A protein surface that mixes arginines with histidines, asparagines and exposed backbone poses a demanding chemical problem: a binder must replace the water around these groups with partners of suitable charge and geometry. Our example is a DUF1488 domain-containing protein from Rhizobiaceae, paired with a helical minibinder of 94 residues. All structures and changes in binding described here are computed, and none has been checked by experiment.

Target sequence: MPAIGAIWRAEIDAVEFHVDSGYRFVVHRNVFRTLRGSPAAGDICVAFAEAHGEAFLAAAQARIASDGSETTRAFHLNSRQVRRAMTGTSNRTAILREPGPR

Starting binder sequence: MPKTLVERQIDEIGEAIERSHRRIRRNPDIRSPQVRRDRRELRKLARIAYRIWEDSEGDLGDRIARVLEKLIIVARLMGFTEAEMDALLEIRYQ

Predicted starting complex, target first:
């Protein structure tokens, strides 16, 4: 999977990446803790986003599709949006369907 | 259209954060009793905001996320250390 170009934005405690050269997405550090089950520093958050870039990109594209039109404001992803993309690209063997991590 | 209860909560949190931001910009003494009170307030606001964030998607999710961004910025201005910032993130997972 090519890199999605994730960068750490320390001033807002988040990972940032862009989709289609125009849509700016922000993923706060707490999302990575939820997805990983453990705390993460910014470099680990970026590494995680790149390691799962297909899911982060898919979650971002799903948000773009559902919004229809965009503004210049950043879009944000929470853990449920990313996890949904992860399970959508893999099998459903996980027992976690009922309430995913919060 | 009238705002929902959750939308009003988001606005109230944002307004409280903005008041704290204004205070620290006017008097940046992070050792002052006022900043001590504001730091306690930010911790309380973070707990509520992260709970709303967990339950929100779409436009509502973007709105609460922007409030959290401002909270983080203001917390850093108030001298939260990296360990204290981590503790803010841990509150809602306890």
């Amino acid at each position: 999977m090519p890199a999605i170009g994730a960068i750490w934005r320390a001033e807002i405690d988040a990972v940032e990446f862009h989709v289609d050269s125009g849509y700016r997405f922000v993923v706060h550090r707490n999302v990575f803790r939820t997805l990983r089950g453990s705390p993460a520093a910014g470099d680990i958050c970026v590494a995680f986003a790149e390691a799962h870039g297909e899911a982060f990109l898919a979650a971002a594209q799903a948000r773009i599709a559902s919004d229809g039109s965009e503004t210049t404001r950043a879009f944000h992803l929470n853990s449920r949006q990313v996890r949904r993309a992860m399970t959508g690209t893999s099998n459903r063997t996980a027992i976690l369907r009922e309430p995913g991590p919060r | 259209m009238p705002k929902t209860l959750v939308e009003r909560q988001i606005d109230e949190i944002g307004e409280a954060i903005e008041r704290s931001h204004r205070r620290i910009r006017r008097n940046p003494d992070i050792r002052s009793p006022q900043v001590r009170r504001d730091r306690r307030e930010l911790r309380k606001l973070a707990r509520i905001a992260y709970r709303i964030w967990e339950d929100s998607e779409g436009d509502l999710g973007d709105r609460i996320a922007r409030v959290l961004e401002k909270l983080i910025i203001v917390a850093r201005l108030m001298g939260f250390t990296e360990a204290e910032m981590d503790a803010l993130l841990e509150i809602r997972y306890q």

In the starting model, binder helix 3 lies against the target strands that carry H28 and H76. Binder helix 2 and the loop after it meet target N30, N78 and R80, while helix 4 faces target R29 and R33. Each mutant is made from the current lead and compared with it, beginning with the starting design.

A65V, in binder helix 3, gives a poorer predicted binder. The alanine rests against target H76, and with valine the model cannot place the binder reliably. There are no new contacts to inspect, but a reasonable inference is that a branched side chain needs more room than this spot offers.

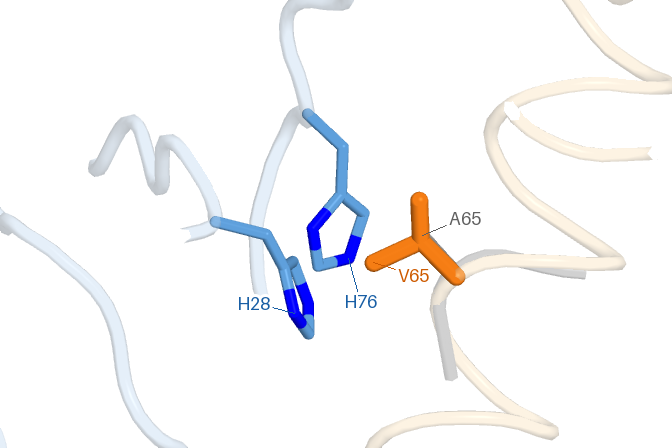
Binder mutation A65V near target H28 and H76, with the old side chain in gray, the new one in orange and target residues in blue. Throughout, dashed lines are the polar contacts of just the one model drawn; a bond that most other predictions lack is treated as absent in the text.

L68V, also in helix 3, leaves predicted binding about the same. The leucine only grazes target H28, and the shorter valine has no lasting contact with the target. Little seems to depend on that touch, and the starting design remains the current lead.

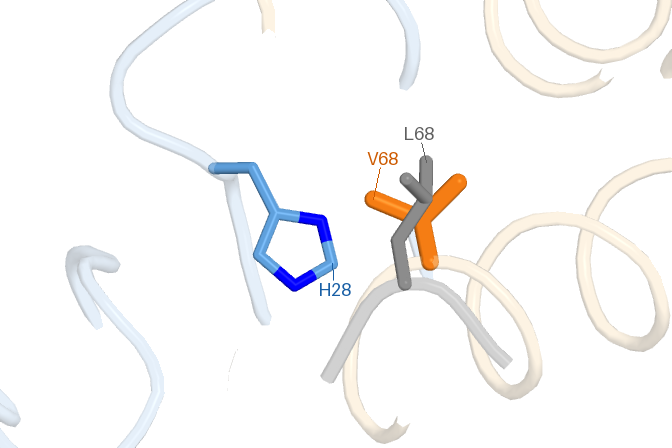
Binder mutation L68V beside target H28.

G61L, near the start of helix 3, makes a better predicted binder and becomes the current lead. Glycine has no consistent partner, whereas leucine lies against target H76, L77 and N78. Binder D62 also gains a hydrogen bond to target H76, although binder E69 and Y93 lose their packing against target H76 and R33, respectively. The leucine probably helps by covering surface that glycine leaves open.

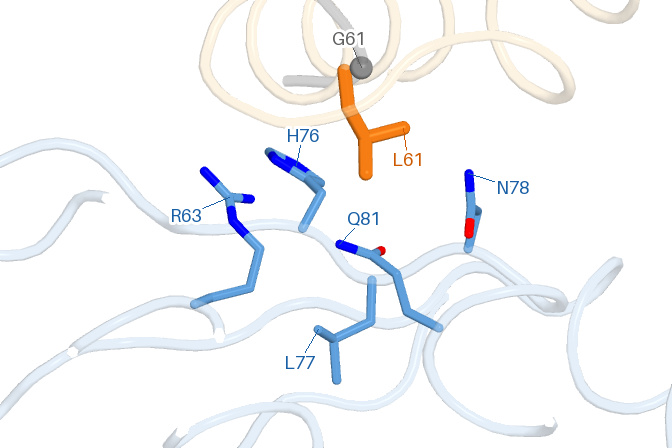
Binder mutation G61L with target R63, H76, L77, N78 and Q81.

The helix 3 mutant D62Q is less likely to bind, by the model. Aspartate forms a salt bridge with target R63 and hydrogen bonds with target H76, including its backbone. Glutamine is longer and neutral, and no trustworthy arrangement of the complex emerges with it. Either the lost charge or the added length could be responsible.

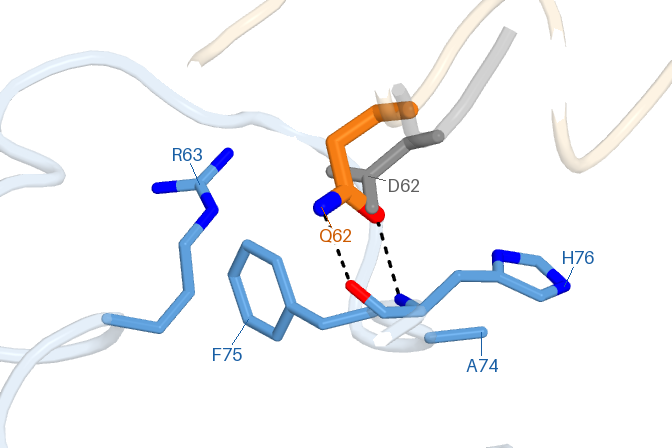
Binder mutation D62Q with target R63, A74, F75 and H76.

D62S is expected to be a weaker binder too. Serine still hydrogen bonds to target R63, but gives up the salt bridge and the bonds to target H76. Binder L61 also slips off H76, while binder W53 gains packing on target H76 and L77. A short polar side chain apparently cannot stand in for the carboxylate, and D62 stays.

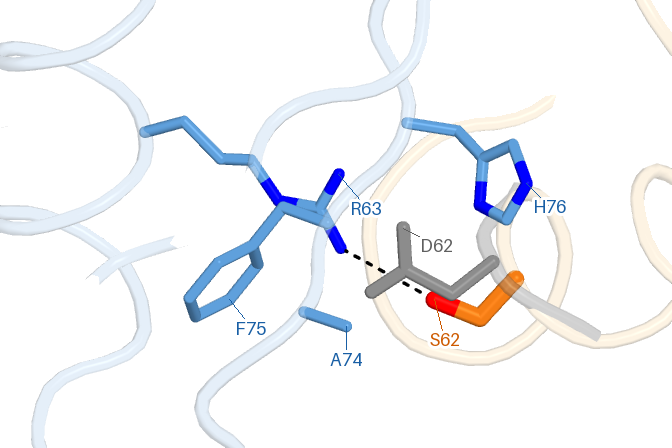
Binder mutation D62S with target R63, A74, F75 and H76.

With A65N, the design is a poorer predicted binder than the current lead. In place of alanine's small contact with target H76, the model offers no dependable complex. An amide can hydrogen bond to histidine in principle, but it must first fit, and asparagine may be too large here.

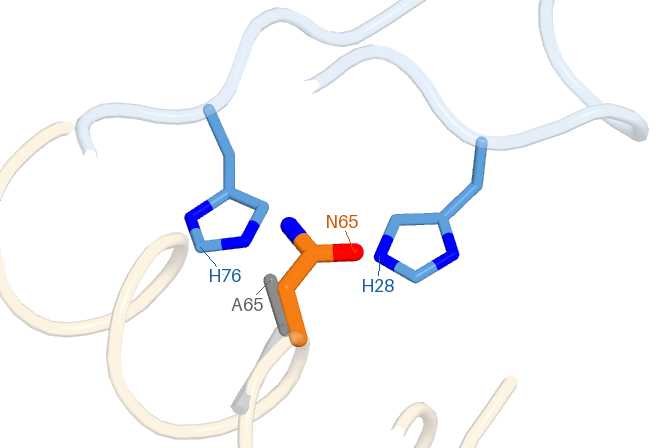
Binder mutation A65N near target H28 and H76.

A65T makes binding less likely, by the model, and is set aside. Again the methyl group that meets target H76 is replaced, and again the binder's placement becomes uncertain. Valine, asparagine and threonine differ in polarity but are all larger than alanine, which points to crowding as the shared cause.

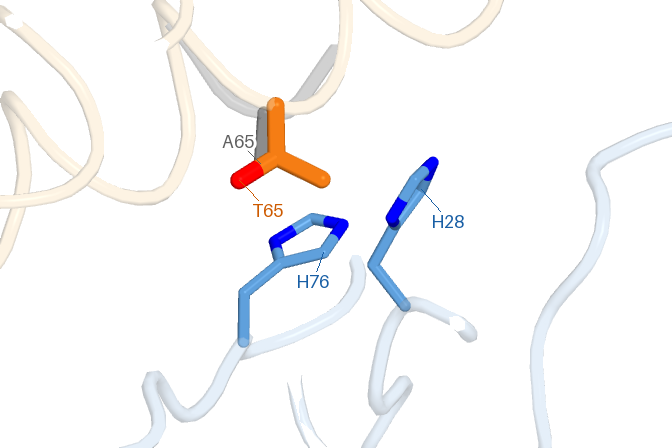
Binder mutation A65T near target H28 and H76.

L89S, in helix 4, yields a far better predicted binder and joins G61L in the current lead. Leucine only brushes target D13 and N30, while serine sits snugly against N30. Elsewhere, binder W53 gains packing on target L77, binder D86 gains packing on target R33, and the salt bridge to target R80 passes from binder E57 to D55. A small polar residue may suit these polar surroundings and let the helices settle more comfortably.

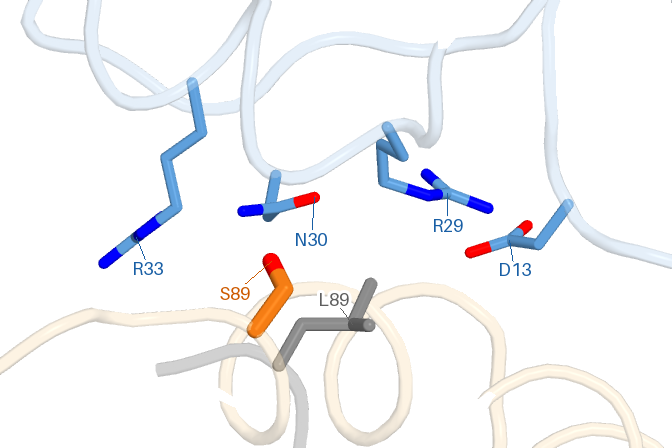
Binder mutation L89S among target D13, R29, N30 and R33.

The D62A mutant is expected to bind more weakly than this new lead. Alanine keeps none of aspartate's bonds to target R63 and H76. The losses spread along helix 3: binder L61 leaves target H76 and L77, and binder E69 loses its hydrogen bond to target H28. Together with the glutamine and serine mutants, this suggests that aspartate anchors the helix.

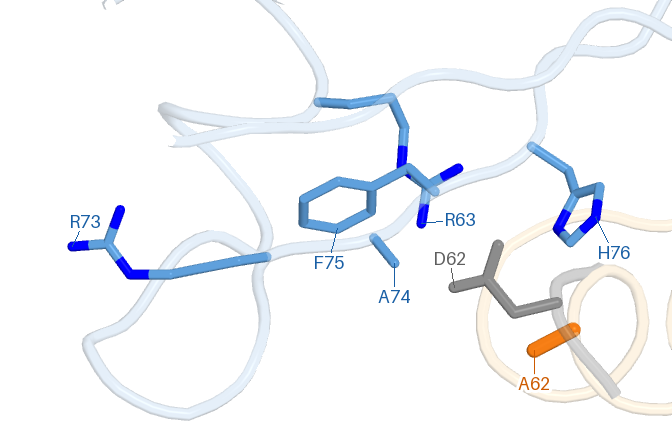
Binder mutation D62A with target R63, R73, A74, F75 and H76.

D86E, in helix 4, produces a poorer predicted binder. Aspartate lies against target R29, R33 and P39 and pairs its charge with R33. Glutamate retains the salt bridge but loses the packing on R33, and the hydrogen bond from binder E69 to target H28 disappears. Since the charge is unchanged, the extra methylene group is the likely difficulty.

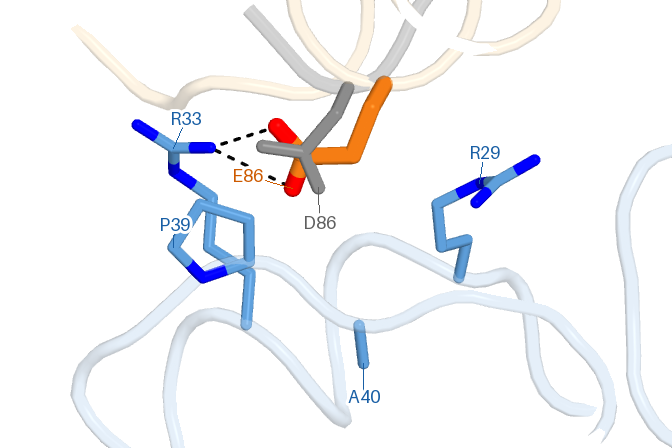
Binder mutation D86E with target R29, R33, P39 and A40.

The helix 3 mutant E69F is about as likely to bind as the current lead, by the model. Glutamate touches target I12 and H28 and hydrogen bonds to H28 and H76. Phenylalanine cannot make those bonds, but spreads across target I12, V26, H28 and H76. Binder D62 gains packing on target H76, while binder I72 loses it on target I12. Ring packing seems to compensate for the polar bonds without surpassing them, and E69 is retained.

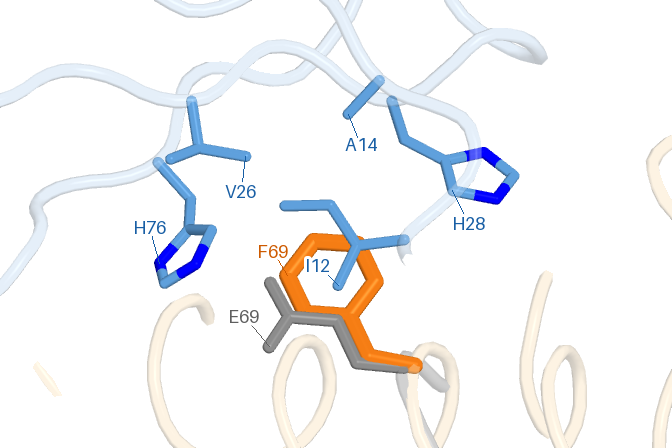
Binder mutation E69F with target I12, A14, V26, H28 and H76.

E54D, in helix 2, is expected to give a weaker binder. Glutamate hydrogen bonds to target S79 and rests against R80, while its backbone bonds to target N78 and R80. Aspartate preserves the bonds to S79 and R80 but loses both the R80 packing and the bond to N78. The shorter side chain probably lacks the reach to maintain the whole arrangement.

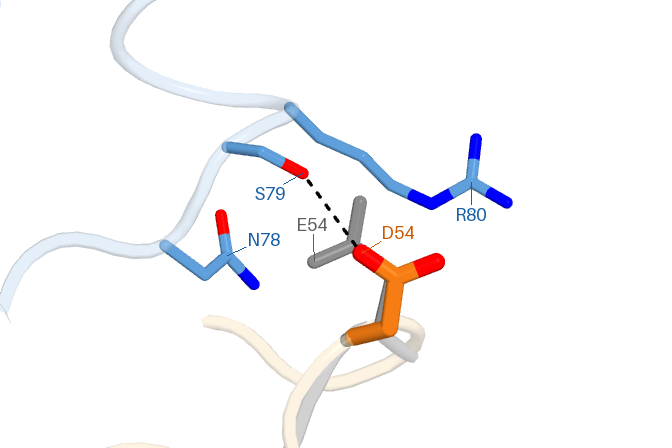
Binder mutation E54D beside target N78, S79 and R80.

I73R, in helix 3, is neither a better nor a poorer predicted binder, and is not carried forward. Isoleucine makes only glancing contact with target E11, and arginine merely skims E11 and I12. No salt bridge appears, a reminder that placing opposite charges near each other does not ensure that they pair.

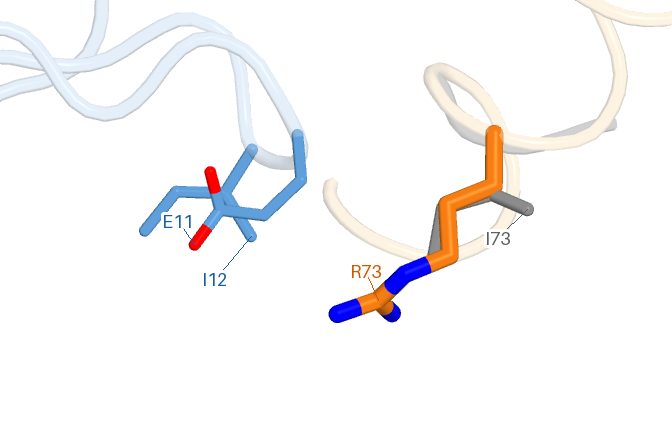
Binder mutation I73R beside target E11 and I12.

E54K makes a far poorer predicted binder. Lysine keeps the backbone hydrogen bond to target N78 but loses glutamate's contacts with S79 and R80, and binder W53 comes away from target L77. Repulsion between lysine and target R80 would explain why reversing the charge costs more than shortening the acid does.

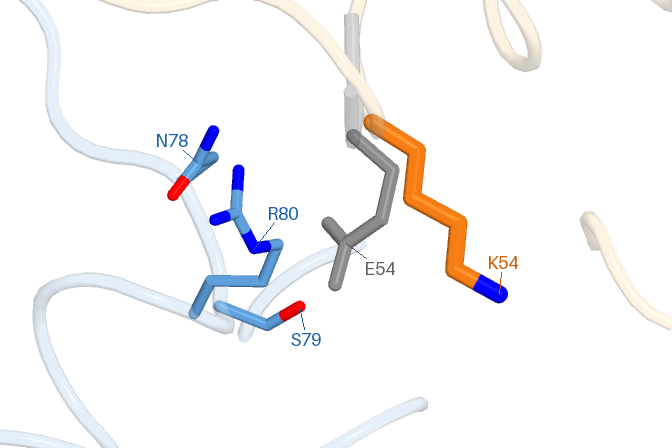
Binder mutation E54K beside target N78, S79 and R80.

The A65G mutant is more likely to bind, by the model, and becomes the current lead. Alanine presses on target H76, whereas glycine only lightly touches H28 and H76. Binder M85 gains contact with target D13, although binder E69 lets go of target H28 and binder D55 loses its salt bridge to target R80. Glycine usually costs helix stability, but relief of crowding may outweigh that here, consistent with the results for the larger residues.

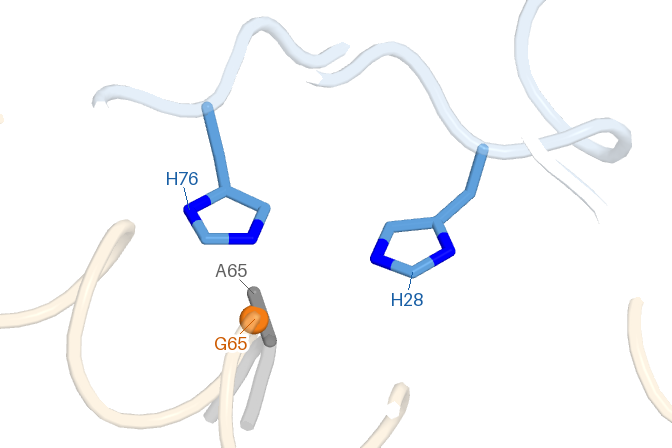
Binder mutation A65G near target H28 and H76.

W53L, in helix 2, is expected to be a stronger binder and is kept. Tryptophan lies against target H28, V31, L77 and N78, while leucine retains only the backbone hydrogen bond to N78. Its binder neighbor E54, however, gains hydrogen bonds to target N30 and the S79 backbone, along with packing on S79. Binder R66 is no longer close to the like charge of target R73, and binder M85 leaves target D13. Removing the bulky ring may allow a better fit for the surrounding polar groups.

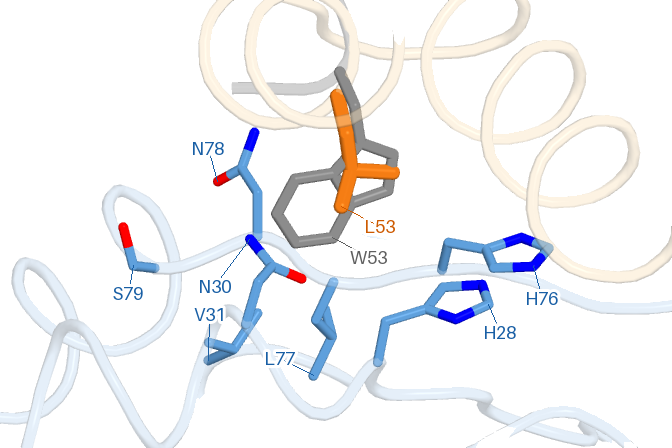
Binder mutation W53L with target H28, N30, V31, H76, L77, N78 and S79.

The best design of the series combines W53L, G61L, A65G and L89S. It is a far better predicted binder than the start, and its interface is modelled with confidence.

Final binder sequence: MPKTLVERQIDEIGEAIERSHRRIRRNPDIRSPQVRRDRRELRKLARIAYRILEDSEGDLLDRIGRVLEKLIIVARLMGFTEAEMDALSEIRYQ

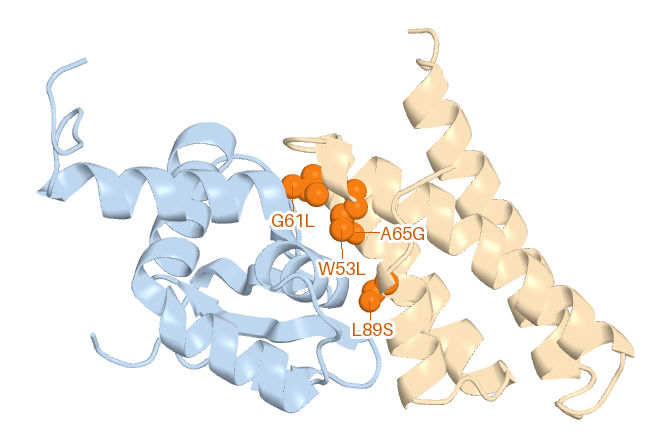
The whole final complex, with the target in pale blue, the binder in pale orange and the side chains that differ from the start as orange spheres.

Against this target, the predictions favor a binder that fits closely along the H76 strand and offers acids to the surrounding arginines. On binder helix 3, that means leucine at 61 to cover target H76 and N78, aspartate at 62 to engage target R63 and the H76 backbone, and glycine at 65, whose backbone hydrogen bonds to target H28 in the final model. Binder position 69 accepts either glutamate or phenylalanine, and positions 68 and 73 tolerate the substitutions tried.

On the flanking binder helices, the predictions favor glutamate at 54 for target N30 and S79, leucine over tryptophan at 53, aspartate at 86 for target R29 and R33, and a small serine at 89 against target R29 and N30. Salt bridges from binder E57, R76 and E90 to target R80, D13 and R33, respectively, also line the interface, although no mutant tests them.

The changes to avoid, by the model, are anything larger than alanine at binder position 65, loss of the carboxylate at 62, a positive charge at 54, and swapping one acid for the other at 54 or 86. At this site, the length of a side chain appears to matter along with its charge.